Minibinder mutations against D,D-heptose 1,7-bisphosphate phosphatase

The target was D,D-heptose 1,7-bisphosphate phosphatase from the DPANN group.

Target sequence: MDAKKPAVFLDRDGVIIEEVQWLTKPEQVKVLPNAGKAIAKLNKSFLVIIISNQPVVGRGMCTEEDVKNANDVMLKVIAKDSARIDAIYNCFHHPIHGIGKYKAECECRKPKPGMTLQAAKDFNIDLKSSFTIGDKIGDIKAGFLAGTKTILVQTGYGGKDGFNDAVPDYVAKDLYSAVNIIMGETK

Starting binder sequence: RLTAEEKIMQMPEFRERARRELKRLKKVDKGESKAFAGLSKKQRKEFKKGLVRNYPELKELLDE

Modelled complex:
């Protein structure tokens, strides 16, 4: 049996890039200060995986290709800091406002842990040694339900997304500060 | 029907984690811990309400 690997699961919006609510175009992508440097530090010891709800697609506001193009802009910017994202998981569904195939009560839309659990299967991840970093309590709940440790960042929504049903293990100012907490915990 | 989320939350491991988090929030409110630096008192109060909503047995611990 191969040894399981630790991972850090990141939300994209409000953690890596500025939260703009309905990001639909690559031109809206603005990487947050030090986000690339933070991810590069994680790359030394962790798989780094993005777990993102993108209901803008399901709501018909843009296409899956638009999401890919926005992600490519983000990846190009953080690559300047030698940062690597090992995988990106998106949920495009919305159970009420989804259009066509995107109208679904799925298992992947956060706060459900489906994408995190799938990534753990795909990459043989040890969830108990892994972390979830998000700016919304919905992100924290997804990590909690998957069995990771959780860190709320104060960028983006700062936990003010209207939910109160998951308590983060740590609170950090931003992604860079969250990574410093992680590096202190893994010694 | 119970969702996968609801089934997971009823597991003993998750109930015990919730109890531990409520104790941590109470220590912060008493000034006995610096955990959750940057969260407002209002946010901590909302978290306590959410924990008790999901785990009603914790109300007794909250009232201590």
């Amino acid at each position: 049996m191969d040894a399981k690997k630790p991972a850090v699961f990141l939300d994209r919006d409000g953690v890596i890039i500025e939260e703009v609510q309905w990001l639909t175009k690559p031109e809206q992508v603005k990487v947050l200060p030090n986000a690339g440097k933070a991810i590069a530090k994680l790359n030394k010891s962790f798989l780094v995986i993005i777990i993102s709800n993108q209901p803008v697609v399901g709501r018909g506001m843009c296409t899956e290709e638009d999401v890919k193009n926005a992600n490519d802009v983000m990846l190009k910017v953080i690559a300047k800091d030698s940062a690597r994202i090992d995988a990106i998981y998106n949920c495009f569904h919305h159970p009420i406002h989804g259009i066509g195939k995107y109208k679904a009560e799925c298992e992947c839309r956060k706060p459900k842990p489906g994408m995190t659990l799938q990534a753990a299967k795909d990459f043989n991840i040890d969830l108990k040694s892994s972390f979830t970093i998000g700016d919304k309590i919905g992100d924290i709940k997804a990590g909690f339900l998957a069995g990771t440790k959780t860190i709320l960042v104060q960028t983006g929504y700062g936990g003010k997304d209207g939910f109160n049903d998951a308590v983060p293990d740590y609170v950090a100012k931003d992604l860079y500060s969250a990574v410093n907490i992680i590096m202190g915990e893994t010694k | 029907r119970l969702t996968a989320e609801e089934k997971i939350m009823q597991m003993p491991e998750f109930r015990e984690r919730a109890r531990r988090e409520l104790k941590r929030l109470k220590k912060v409110d008493k000034g006995e811990s610096k955990a959750f630096a940057g969260l407002s008192k209002k946010q901590r109060k909302e978290f306590k309400k959410g924990l008790v909503r999901n785990y009603p047995e914790l109300k007794e611990l909250l009232d201590e």

Nothing was measured in the lab; the structures and the effects of the mutations were all computed predictions.

Phe36Leu + Leu51Gln was predicted to make the binder less potent than the starting design. Binder Phe36 had rested on target Val167 and Val171, and binder Leu51 on the same Val167. The mutant could not be placed reliably, perhaps because a smaller side chain and a polar amide covered these valines poorly. The start remained the working design.

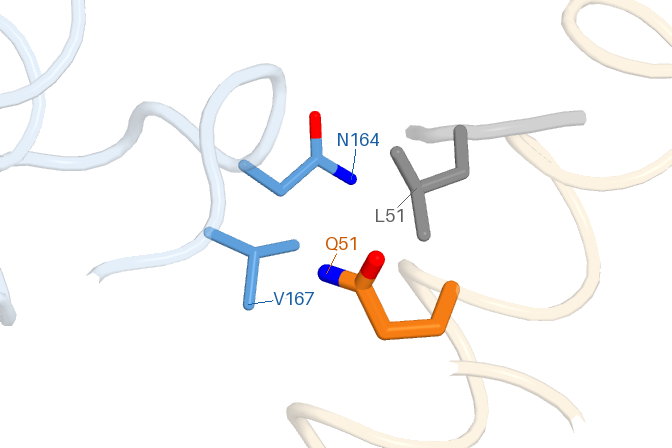
Leu51Gln laid onto the earlier pose near target Asn164 and Val167, with the old side chain gray, the new one orange and target residues blue. In every panel, a dashed line is a polar contact in that particular model; some don't hold up in repeat predictions, and the text doesn't count them.

For Phe14Leu + Arg17Tyr, predicted affinity went down. Binder Phe14 had lain against target Phe144 and Leu145, while binder Arg17 touched target Phe144, hydrogen-bonded to the Thr148 backbone and formed a salt bridge with Asp169. No dependable pose emerged. Tyrosine cannot form that salt bridge, a plausible cause, although the mutations were not separated.

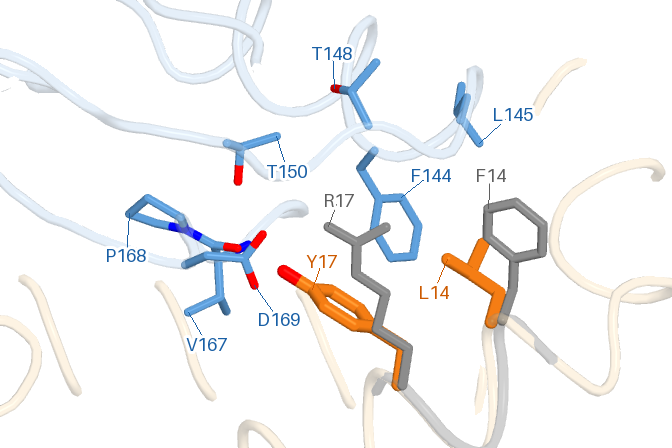
Arg17Tyr + Phe14Leu laid onto the earlier pose, with target Phe144, Leu145, Thr148 and Asp169.

Phe47Thr + Asn54Tyr was a predicted setback. Binder Phe47 had covered target Ile137, Asn164, Ala166, Val167 and Pro168, whereas binder Asn54 only grazed target Asp165. The mutant's placement was uncertain. Threonine was probably too short and polar for the largely hydrophobic patch under the ring.

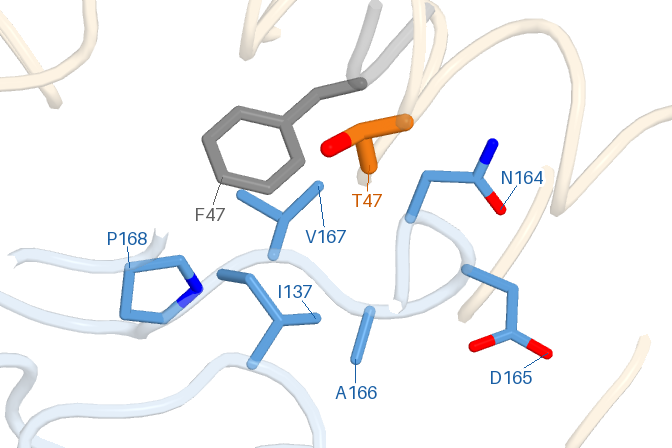
Phe47Thr with target Ile137, Asn164, Ala166, Val167 and Pro168.

The short version for Met9Ala + Glu46Arg: worse predicted binding. Binder Met9 had only brushed target Lys141 and Leu145, but binder Glu46 had hydrogen-bonded to target Asn164 through both backbone and side chain. Arginine's side chain cannot accept hydrogen bonds as a carboxylate does, though without a trustworthy pose this explanation stayed tentative.

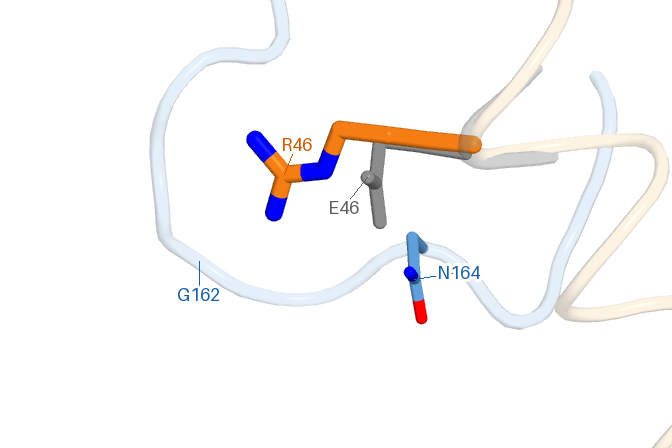
Glu46Arg with target Gly162 and Asn164.

As far as predicted binding went, Lys30Arg + Phe47Met was beneficial, and this mutant became the working design. Binder position 30 had no lasting target contact before or after. Binder Met47 kept target Ile137, Val167 and Pro168 but gave up Asn164 and Ala166, and binder Phe36 gained contact with target Pro168. A flexible hydrophobic chain may have fitted this patch better than a rigid ring.

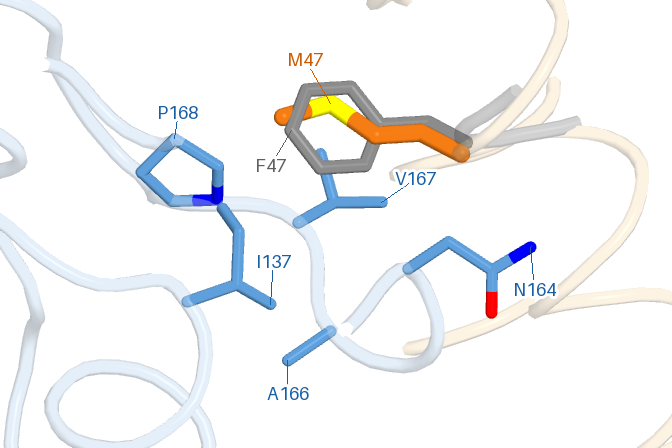
Phe47Met with target Ile137, Asn164, Ala166, Val167 and Pro168.

Ile8Val + Gln43Lys was expected to leave the binder less potent than the working design. Binder position 8 touched target Leu145 either way. Binder Gln43 had hydrogen-bonded to the target Gly158 backbone and leaned on Lys160; the lysine instead touched target Ile137 and bonded to Asn164 and the Gly159 and Phe163 backbones. Meanwhile, binder Arg53 and the Glu46 backbone lost their bonds to target Asn164, and binder Met47 left target Pro168. The new contacts may have come at the expense of better ones.

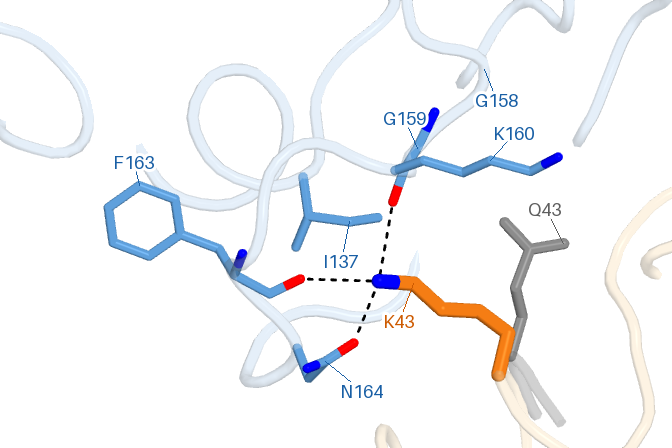
Gln43Lys with target Ile137, Gly158, Gly159, Lys160, Phe163 and Asn164.

With Met9Phe + Met47Gly, computed affinity fell steeply. Binder Met9 had sat against target Leu145, and binder Met47 against target Ile137, Val167 and Pro168. The mutant had no reliable pose. Glycine presumably left that patch bare and loosened the binder's third helix, though the bulkier Phe9 may also have contributed.

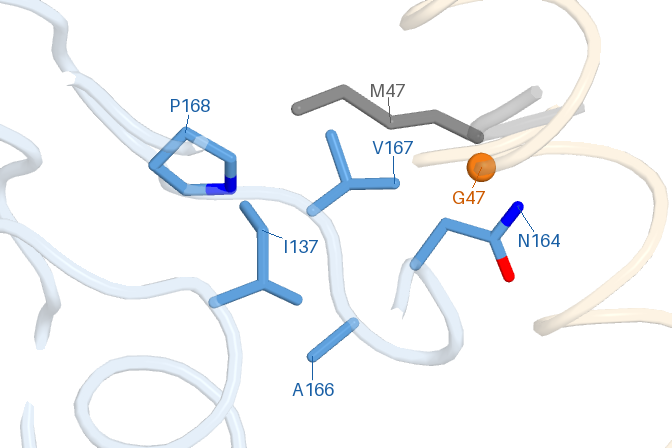
Met47Gly with target Ile137, Val167 and Pro168.

Arg17Thr + Gly50Tyr was a large predicted setback. Binder Gly50 had scarcely reached target Asn164 and Asp165, whereas binder Arg17 had tied the second helix to target Phe144, Thr148 and Asp169. The complex could not be modelled with confidence. Threonine, lacking arginine's reach and charge, was the likelier cause.

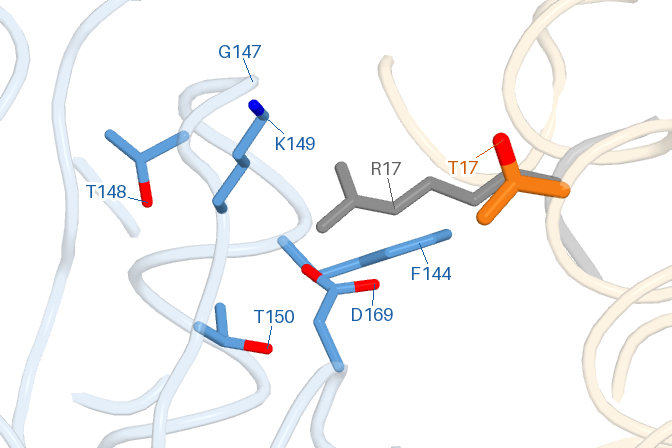
Arg17Thr laid onto the earlier pose, with target Phe144, Thr148 and Asp169.

In short, Arg17Thr + Leu39Val + Leu51Met gave far worse predicted binding. Besides removing the same arginine, it altered binder Leu39, which had touched target Val171, and binder Leu51, which had touched target Val167. Again no convincing pose formed. The repetition pointed to Arg17 as a binder anchor without isolating it.

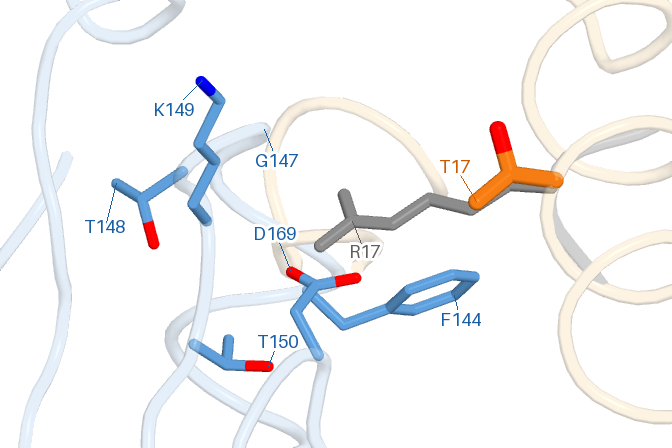
Arg17Thr overlaid on the earlier pose beside target Phe144, Gly147, Thr148 and Asp169.

For modelled binding, Ala4Leu + Gly50Tyr was beneficial, and both mutations were carried forward. Binder position 4 went from no stable contact to grazing target Glu107 and Pro113. Binder Tyr50 lay against target Asp165 and hydrogen-bonded to its backbone, which the glycine had not done. Binder Leu39 also gained target Pro168, and binder Gln43 moved its bond from the target Gly158 backbone to that of Gly159. Tyrosine's acceptance here suggested that Arg17Thr had driven their earlier joint loss.

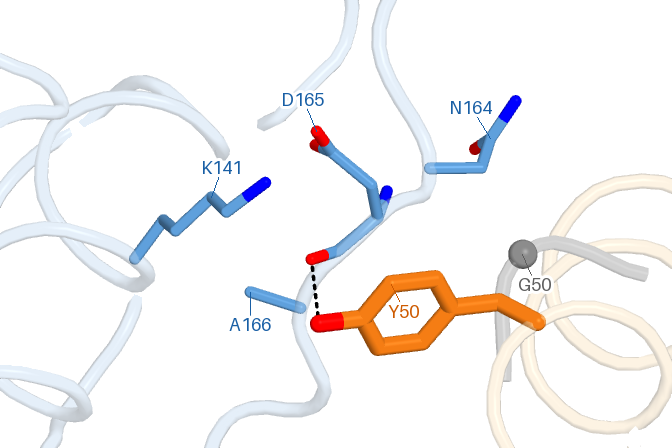
Gly50Tyr with target Lys141, Asn164, Asp165 and Ala166.

Glu21Asn + Phe36Arg + Tyr50Gly was predicted to render the binder more potent, and it became the working design. Binder Asn21 kept the contact with target Val167 while removing a negative charge near target Asp169, which probably eased repulsion. Binder Arg36 also kept target Val167, traded Val171 for Asp169 and hydrogen-bonded to the Pro168 backbone. Restoring binder Gly50 gave up the tyrosine's hold on target Asp165, so that hold appeared dispensable in this setting.

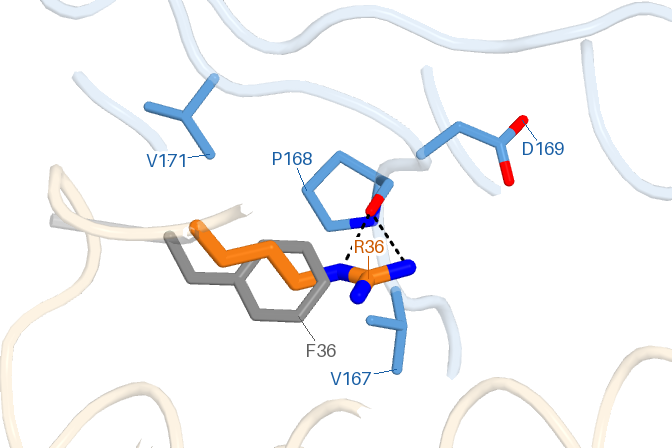
Phe36Arg with target Val167, Pro168, Asp169 and Val171.

For Phe14Leu + Arg36Glu, predicted affinity went up, and both mutations joined the working design. Binder Leu14 still covered target Phe144 and Leu145, losing only Gly147, which cast further suspicion on Arg17Tyr in the earlier pairing. Binder Glu36 lost the arginine's contacts and merely skimmed target Pro168, Asp169 and Val171. Binder Arg24 took over the bond to the target Pro168 backbone, and binder Asn54 settled against target Asp165. Contacts at the mutated positions alone did not explain the gain.

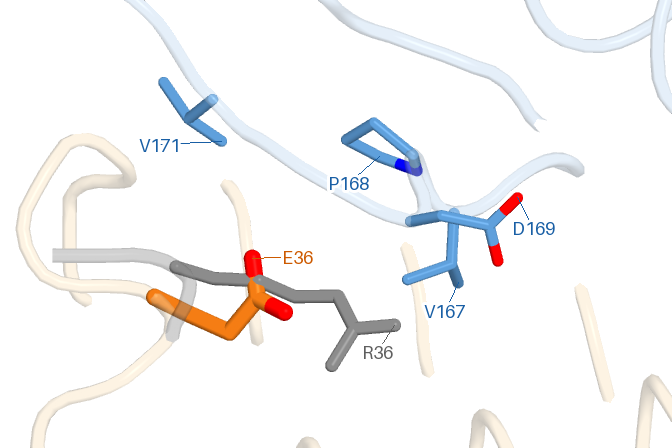
Arg36Glu with target Val167, Pro168, Asp169 and Val171.

Leu14Ala + Glu36Gln + Met47Arg was computed to be a severe setback. Binder Ala14 reached target Phe144 but no longer Leu145, and binder Gln36 bonded to the target Pro168 backbone in place of binder Arg24. Binder Arg47 kept target Ile137 and Val167, lost Pro168 and bonded to the Gly159 backbone, while binder Gln43 and Glu46 each lost a hydrogen bond. Thinner hydrophobic cover and a charge on a nonpolar patch probably outweighed the new bonds.

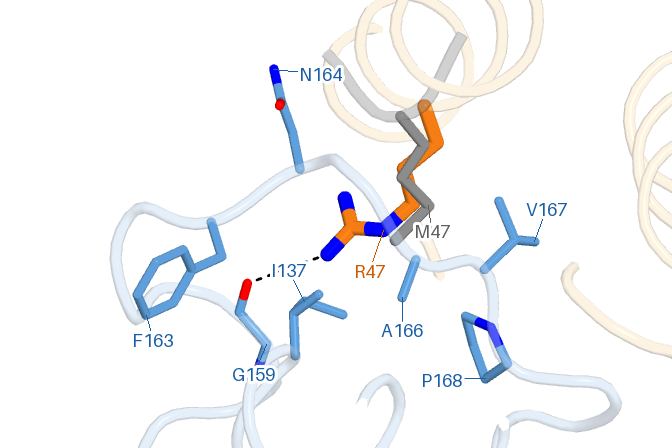
Met47Arg with target Ile137, Gly159, Val167 and Pro168.

The short version for Leu25Tyr + Glu46Asp: much weaker predicted binding. Binder position 25 touched target Val167 before and after. Binder Asp46 retained its backbone bond to target Asn164 but lost the side-chain bond, plausibly because it was one carbon shorter. Binder Asn54 exchanged its packing and bond to target Asp165 for a bond to that residue's backbone. These modest shifts did not fully account for so large a drop.

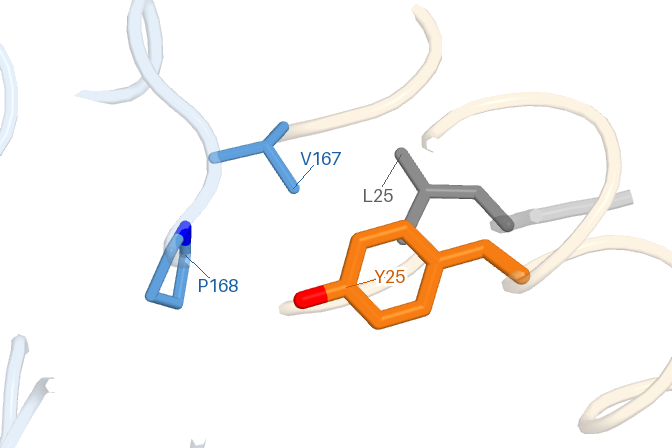
Leu25Tyr with target Val167 and Pro168.

As far as predicted binding went, Arg24Lys + Met47Phe was strongly detrimental. Binder Lys24 lost the arginine's bond to the target Pro168 backbone and hardly reached Asp169. Binder Phe47 kept methionine's contacts and added target Asn164, while binder Asn54 again slipped to the target Asp165 backbone. The result agreed with a preference for methionine at 47, but the lost arginine could also explain it.

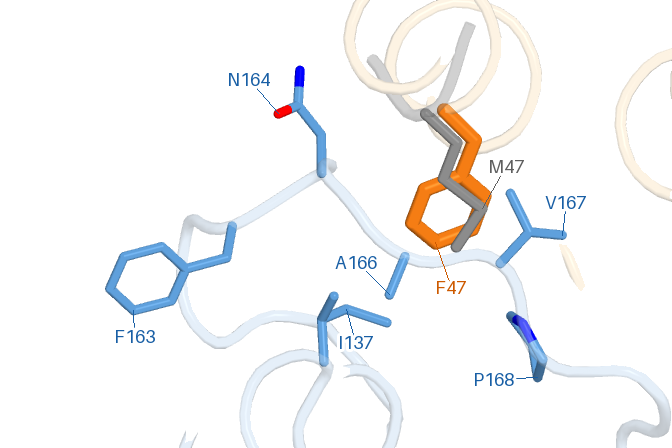
Met47Phe with target Ile137, Asn164, Val167 and Pro168.

The best design overall was the working design reached with Phe14Leu + Arg36Glu. It differed from the start by Ala4Leu + Phe14Leu + Glu21Asn + Lys30Arg + Phe36Glu + Phe47Met, had a confidently modelled interface and was predicted to bind far better.

Final binder sequence: RLTLEEKIMQMPELRERARRNLKRLKKVDRGESKAEAGLSKKQRKEMKKGLVRNYPELKELLDE

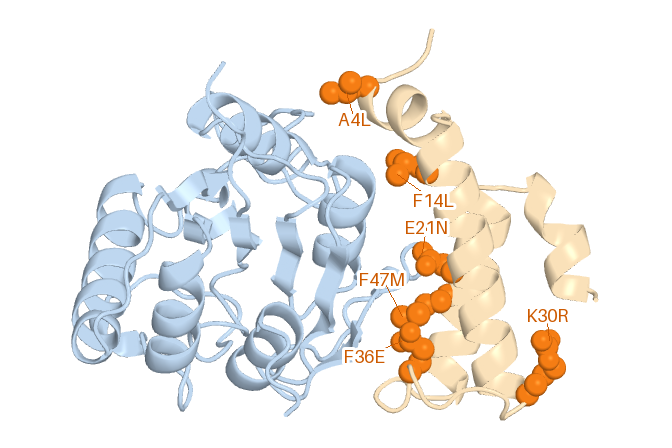
The final complex, with the target pale blue, the binder pale orange and side chains that differ from the start as orange spheres.

The predictions favored hydrophobic cover on two target patches, although no mutation was tested alone. Binder Ile8, Met9 and Leu14 covered the target's Phe144 and Leu145 patch, and binder Leu25, Leu39, Met47 and Leu51 covered the target's Ile137, Val167, Pro168 and Val171 patch. Around these they favored long polar side chains: binder Arg17 for target Asp169, Glu46 for target Asn164, and Arg24 and Gln43 for the target backbone, along with a neutral residue at binder position 21. Binder positions 36 and 50 tolerated very different residues. The predictions argued against replacing the binder's Arg17 or Glu46, shrinking position 14 to alanine, or putting a small, charged or possibly aromatic residue at 47, and extra hydrogen bonds did not appear to help when they displaced existing contacts.